The target is a PaaX-like N-terminal domain-containing protein from Mycobacteriaceae.

Target sequence: MNESLLLRGTELRYVLTMQLFRHGPATVGELAEALAQHGFAVGGRTSKSISDALRWEMGHGRVRRLRRGRYGPGWMPRGTEHRIHTRELALRDQAKCRSEPGTLPPATTGPLA

Starting minibinder sequence: MSEFEAYIFYVVEYYLYIYLYNRLIAELRRRGEGSRGGIRAMLNRLYELFDSLTPYEIVALAIYVAAQ

This is the structural model for those sequences.
């Protein structure tokens, strides 16, 4: 039951960005709770790691700060959205497989949908 | 940026991603590093690359790759 998938680098950034686009604005704490509910883990200090990832995404315009401690979706080109969404879905599938022992993903023949 | 330019960048970025993904996966498998961990590390590097480039740089890279 402690088989959370640790997110790193672009993985954390992309999952957070898609969380905001899918569900709207959230605080860092609400984002941390949402990640845990989907079977994700965050390295180091959770709040700091999430804030740093959101700052990176704000630099790209994909996330915007609405007020102190509250972030919302920004904007991204359609190609960027497809790339990020596809990666985020693959990470969700990977986390689901880790939380359901005995189910293995099929061998990869190309990018996961 | 016009709608036409946005569509072209979308198409170019998508095909460049597919091409690079397939080439890197084949290379990892040739070296015996095609495990899920090796593929995950490669994907992270590929996504960092795309995040580091402007749309024009992505197009330039696609042209360079096509010329090889």

All structures and outcomes here are computed, so each verdict reflects a modelled interface rather than a laboratory measurement.

What happens when the binder changes from Y to D at position 47, in its second helix?

Prediction: This replacement is expected to enhance affinity over the starting design. Y47 rests against the target's T10, Y14, R83 and R87. D47 keeps the packing with T10 and Y14 and forms salt bridges with R83 and R87, so a negative charge probably suits this arginine-rich spot better than an aromatic ring. Elsewhere, binder E13 gains a hydrogen bond to target T80, and binder Y17 settles against target R83. This design becomes the incumbent, and D47 carries forward.

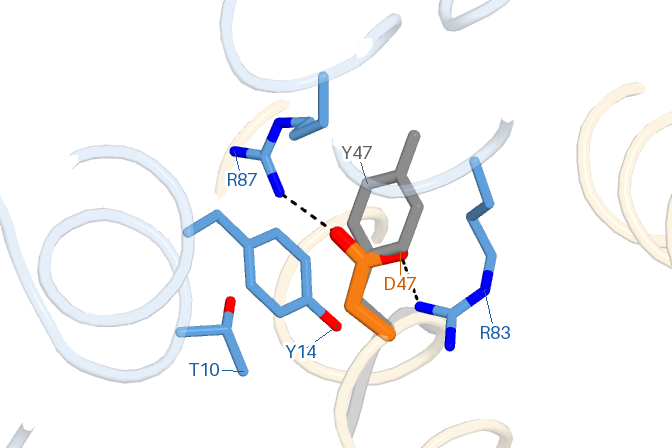
Y to D at position 47, with the old side chain in gray, the new one in orange, and target residues T10, Y14, R83 and R87 in blue. Throughout, dashed lines are the polar contacts of just the one model drawn; the text follows the consensus of the predictions, so the two can differ.

How does the same site respond to D to I at position 47?

Prediction: The design scores far below the incumbent. Isoleucine is hydrophobic and cannot form D47's salt bridges with target R83 and R87, a likely reason for the drop. The binder has no reliable placement on the target, so its new contacts are unknown. D47 stays.

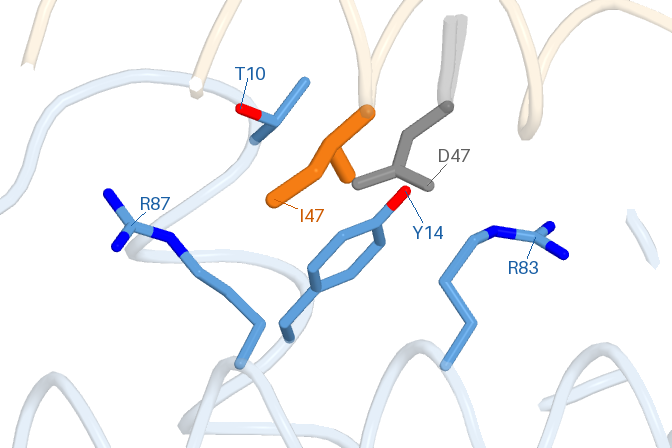
D to I at position 47, beside target T10, Y14, R83 and R87.

In the binder's first helix, what does Y to T at position 10 do?

Prediction: Expected affinity is essentially unchanged. Y10 lies against target R78, G79 and H82. The smaller threonine loses H82 but keeps the others and adds a hydrogen bond to the backbone of G79, which may even out the trade. The incumbent keeps Y10.

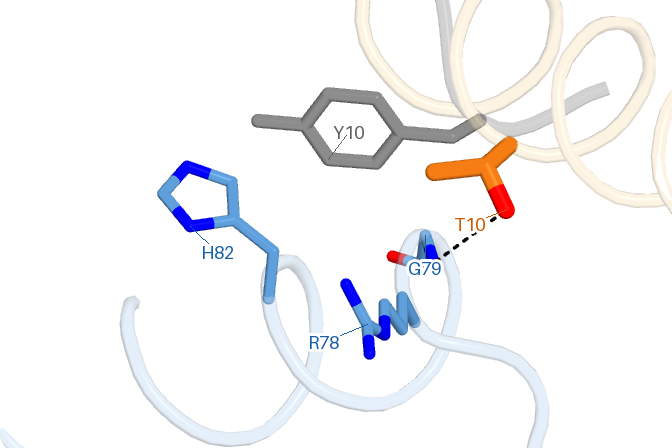
Y to T at position 10, with target R78, G79 and H82.

What about a pair of second-helix replacements, R to Y at position 40 and D to F at position 51?

Prediction: Together they are expected to reduce affinity sharply. In the incumbent, R40 forms a salt bridge with target E11 and a hydrogen bond to the backbone of target L6. D51 pairs with the target's R13, R62 and R83 and hydrogen bonds to its Y14. Neither aromatic replacement carries a charge, and no dependable complex emerges. This design alone cannot divide the blame, and neither change is kept.

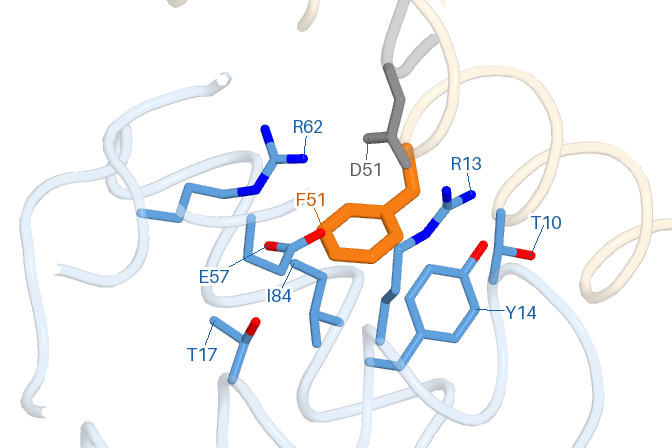
D to F at position 51, among target residues including R13, Y14, E57 and R62.

How does the binder fare with only D to M at position 51?

Prediction: It scores far below the incumbent. Methionine is flexible but neutral, with no charge to offer target R13, R62 and R83. The bound arrangement becomes uncertain, probably because the aspartate's salt bridges help hold it in place.

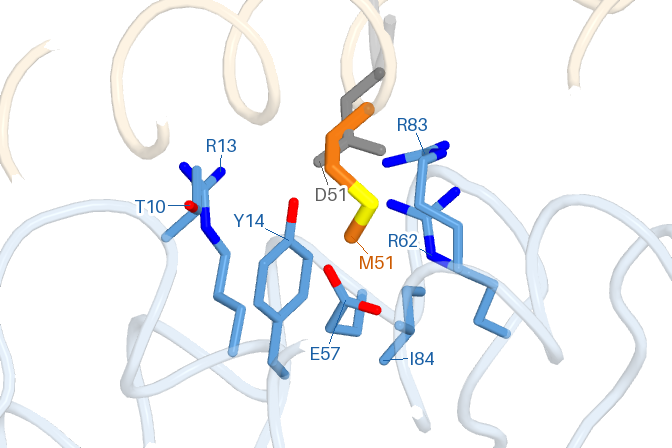
D to M at position 51, near target R13, Y14, R62 and R83.

What follows from R to P at position 40?

Prediction: A large reduction in affinity is expected. Proline cannot reproduce the arginine's links to target L6 and E11, and it lacks the backbone amide hydrogen that a regular helix needs. Distortion of the second helix is a plausible cause, although the modelled complex is too uncertain to confirm it.

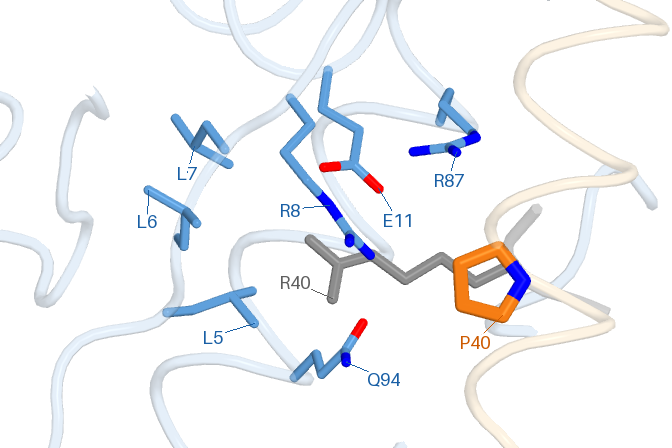
R to P at position 40, with target L6, R8, E11 and R87.

Where does D to G at position 51 leave the design?

Prediction: It lands far below the incumbent. Glycine removes the side chain that engages target R13, Y14, R62 and R83, and it also tends to loosen helices. Either effect could explain why the binder finds no convincing position on the target.

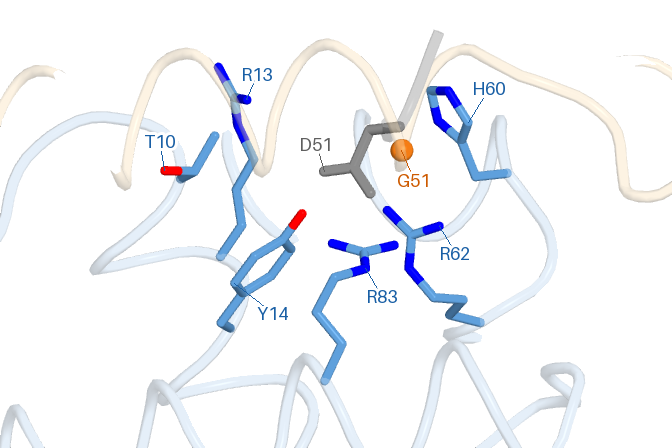
D to G at position 51, beside target R13, Y14, H60, R62 and R83.

What if both helices change, with Y to M at position 21 and F to Q at position 50?

Prediction: The combination is expected to reduce affinity greatly. In the incumbent, Y21 on the first helix meets target T109 and G110, while F50 on the second leans against target R83. Losing this aromatic packing may be the problem, but there is no trustworthy new pose to inspect, and neither replacement is tested alone. Y21 and F50 stay.

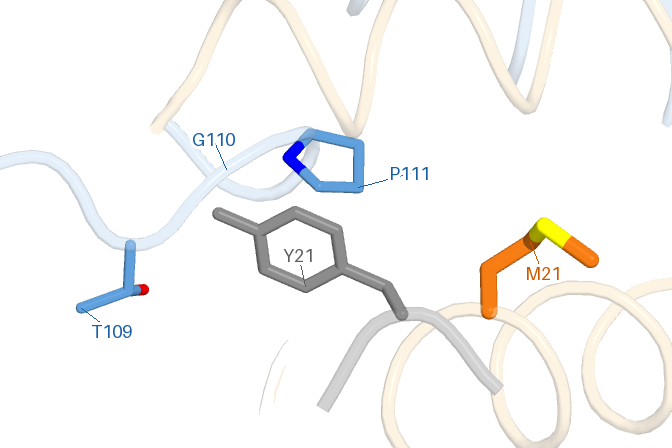
Y to M at position 21, laid onto the earlier design's pose, with target T109, G110 and P111.

How do R to E at position 40 and D to W at position 51 perform together?

Prediction: This design scores far below the incumbent. One replacement reverses the charge facing target E11, and the other puts a bulky, neutral ring system where aspartate pairs with target R13, R62 and R83. Both could contribute, and the binder's placement is too doubtful to show what either new side chain touches.

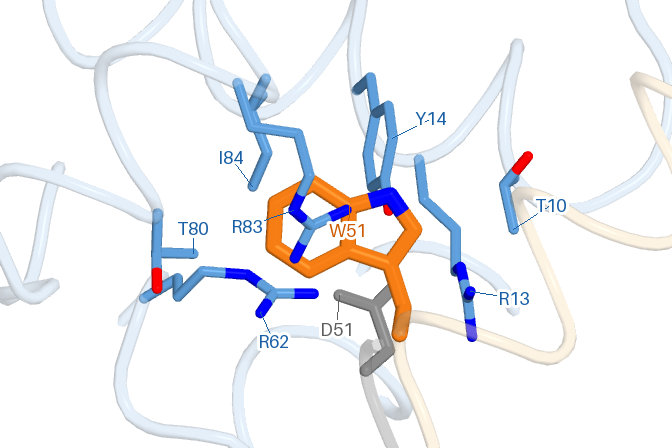
D to W at position 51, laid onto the earlier design's pose, with target R13, Y14, R62 and R83.

What is the effect of R to N at position 40?

Prediction: The design scores about level with the incumbent. The arginine's links to target L6 and E11 disappear, but the binder shifts, and N40 makes a hydrogen bond to target Q94 and a backbone hydrogen bond with target R87. Binder Y10, Y21 and R29 pick up contacts with target P111, G102 and P101, respectively, while binder E13 loses its hydrogen bond to target T80.

The gains may offset the losses, and a neutral side chain also avoids R40's proximity to the like charges of target R8 and R87. The incumbent retains R40.

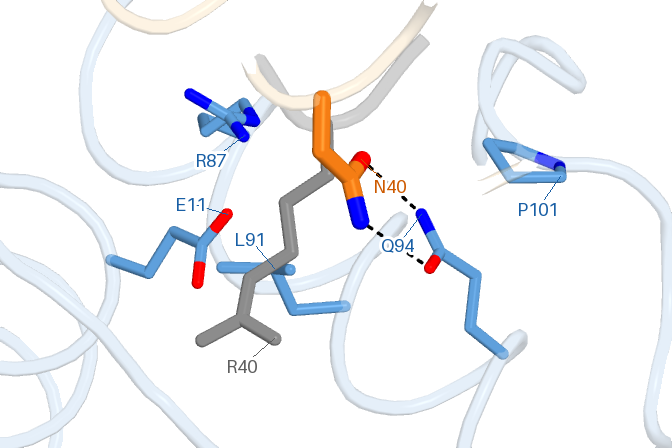
R to N at position 40, with the old binder laid onto the new pose, near target E11, R87, Q94 and P101.

What comes of D to P at position 51?

Prediction: Modelled affinity falls steeply. Proline offers neither a charge for the target's arginines nor a side-chain hydrogen bond for its Y14, and no clear binding mode results. Backbone strain may add to the cost, although methionine and glycine suggest that losing aspartate is enough.

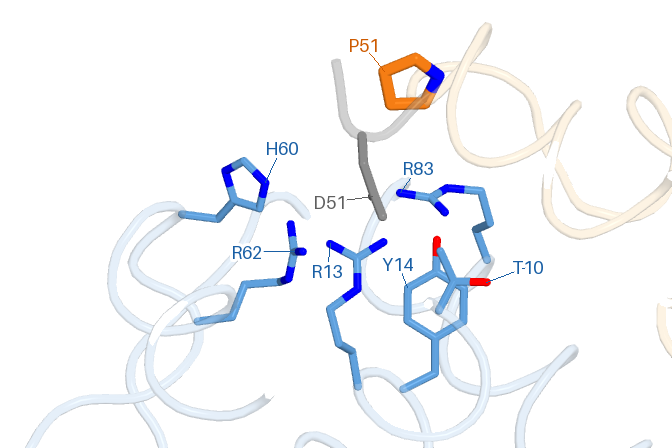
D to P at position 51, among target R13, Y14, H60, R62 and R83.

A turn earlier on that helix, how does E to V at position 48 compare?

Prediction: Little change in affinity is expected. E48 sits against target T10 and forms a salt bridge with target R13, whereas valine only grazes T10. The binder shifts, its D51 gaining packing against target H60 and its D47 losing the salt bridge to target R83. The contacts do not fully explain why these losses cost so little. E48 remains in the incumbent.

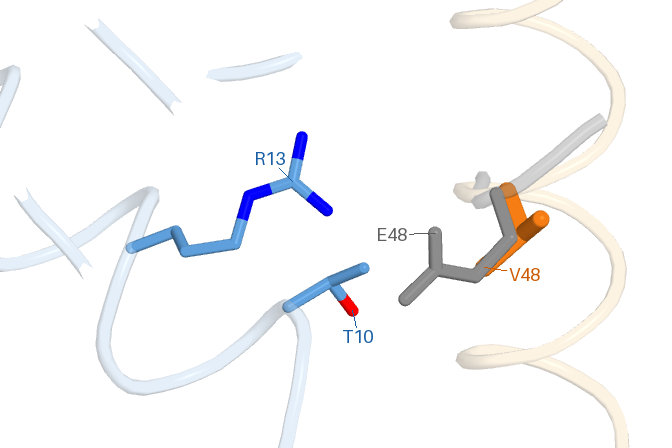
E to V at position 48, beside target T10 and R13.

What happens with Y to Q at position 10 and Y to S at position 14, both in the first helix?

Prediction: The pair roughly ties with the incumbent. Q10 still lies against target R78 and G79 but gives up H82. Binder Y14 also rests on target H82, while its serine replacement only brushes G79 and H82. Neither ring seems essential, though the replacements are not carried forward.

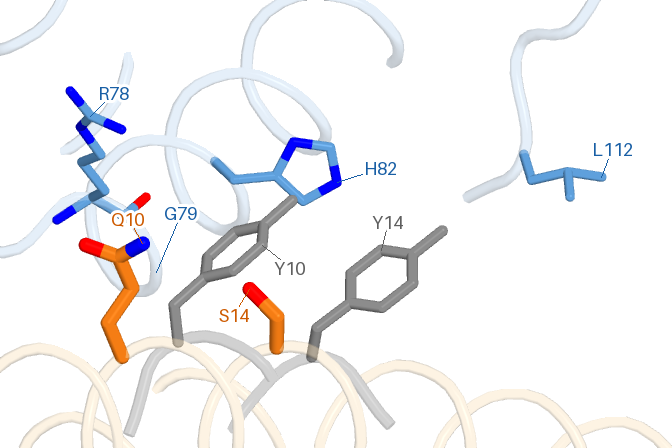
Y to Q at position 10 and Y to S at position 14, with target R78, G79, H82 and L112.

What does D to W at position 51 do on its own?

Prediction: It is expected to reduce affinity severely. Even with binder R40 intact, the complex cannot be modelled with confidence. Tryptophan gives up the salt bridges to target R13, R62 and R83, and this replacement could by itself account for the poor showing of the earlier pair that contains it.

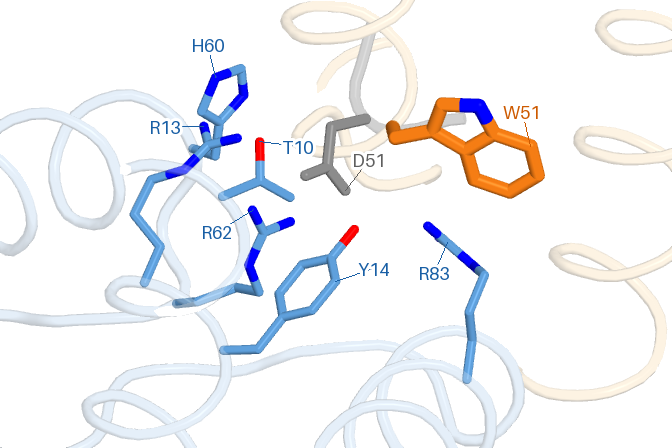
D to W at position 51, near target R13, Y14, H60, R62 and R83.

And the other half of that pair, R to E at position 40?

Prediction: This scores below the incumbent, though less drastically. Glutamate puts a negative charge where arginine pairs with target E11. Since neutral asparagine is tolerated, repulsion is a likelier explanation than the missing salt bridge alone, but no reliable pose is available to check it.

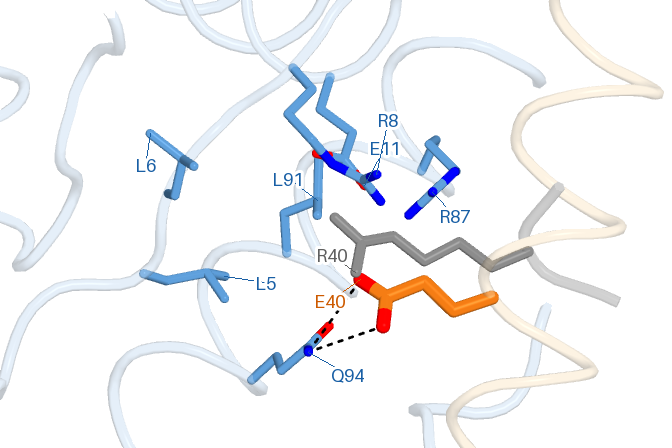
R to E at position 40, with target L6, R8, E11 and R87.

How does D to F at position 51 fare without an accompanying replacement?

Prediction: Predicted affinity drops far below the incumbent's. Phenylalanine cannot supply D51's salt bridges or its hydrogen bond to target Y14, and the binder's position is again unresolved. The earlier pairing with Y40 therefore needs no further explanation. Small, flexible and aromatic replacements all fare badly at position 51, which points to the carboxylate as the feature that matters.

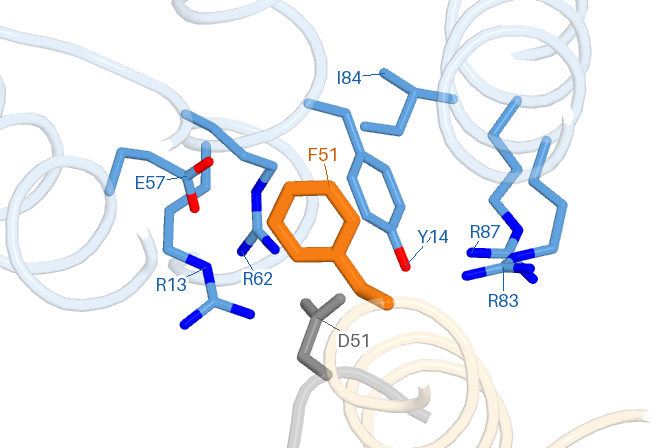
D to F at position 51, beside target R13, Y14, R62, R83 and R87.

What results from R to E at position 36, near the start of the second helix?

Prediction: The replacement is expected to enhance affinity. R36 has no consistent contact with the target, while E36 hydrogen bonds to target Q94. As the binder shifts, its N44 leaves target E11, and both N44 and D47 gain hydrogen bonds to target T10. The benefit may come from these new bonds, from a better charge match to an arginine-rich surface, or from both. This design, carrying E36 and D47, becomes the incumbent.

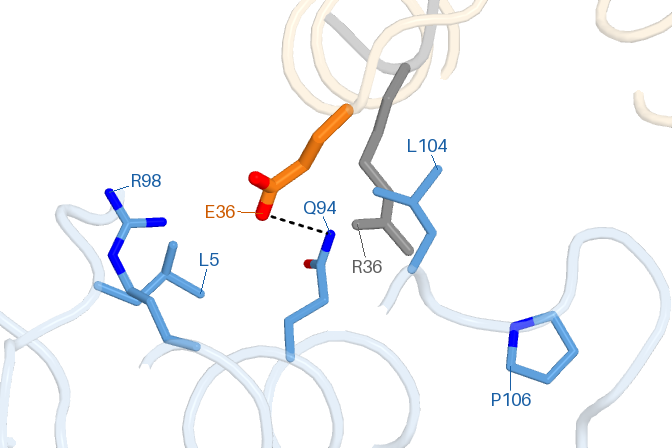
R to E at position 36, with target L5, Q94, R98, L104 and P106.

What about Y to V at position 14 together with G to E at position 37?

Prediction: The design scores far above the incumbent. On the first helix, binder Y14 by now only skims target L112 and A113, whereas V14 nestles against target H82. On the second, G37 makes no lasting contact, but E37 forms salt bridges with target R8 and R98. The binder moves again, its Y10 losing target H82 and its D47 losing the hydrogen bond to target T10.

The new salt bridges are an appealing explanation, and glutamate also favors a helix more than glycine does. Neither replacement is tested alone, however, so the credit belongs to the pair. Both are kept.

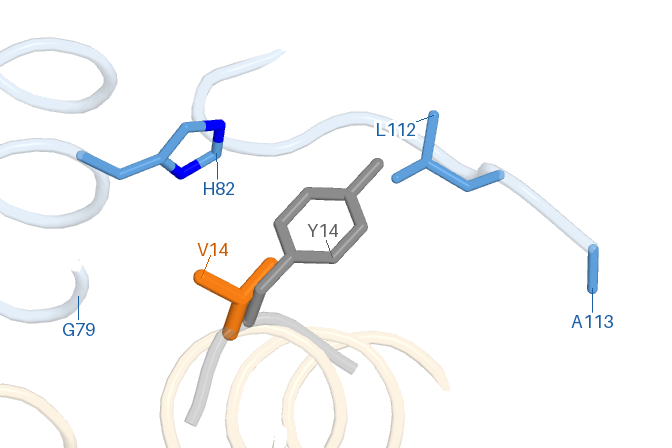
Y to V at position 14, near target G79, H82, L112 and A113.

That last design is the best overall. It differs from the start by V14, E36, E37 and D47, scores far above it, and has a confidently predicted interface.

Final sequence: MSEFEAYIFYVVEVYLYIYLYNRLIAELRRRGEGSEEGIRAMLNRLDELFDSLTPYEIVALAIYVAAQ

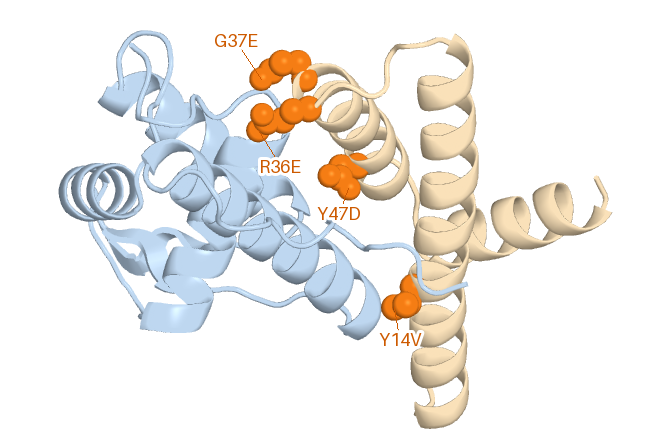
The whole final complex, with the target in pale blue, the binder in pale orange, and the side chains that differ from the start as orange spheres.

For this target, the predictions favor acidic side chains aimed at its arginines, mostly from the binder's second helix. D51 faces target R13, R62 and R83, and every replacement tried there is heavily penalized. Position 47, beside target R83 and R87, does better with aspartate than with tyrosine or isoleucine. E37 reaches target R8 and R98 and is favored together with a compact, hydrophobic V14 against target H82. Glutamate also outranks arginine at position 36, although its hydrogen bond to target Q94 does not persist in the final complex.

Around these positions, binder E13, Y17 and F50 engage target R83, while L43 and N44 meet target R87. Position 40 accepts arginine or neutral, polar asparagine. Positions 10 and 48 tolerate the smaller side chains tried, so some modelled contacts, even salt bridges, appear dispensable.

The predictions argue against proline or glutamate at position 40, against giving up the aromatic rings at positions 21 and 50 together, and most consistently against removing the negative charge at position 47 or 51.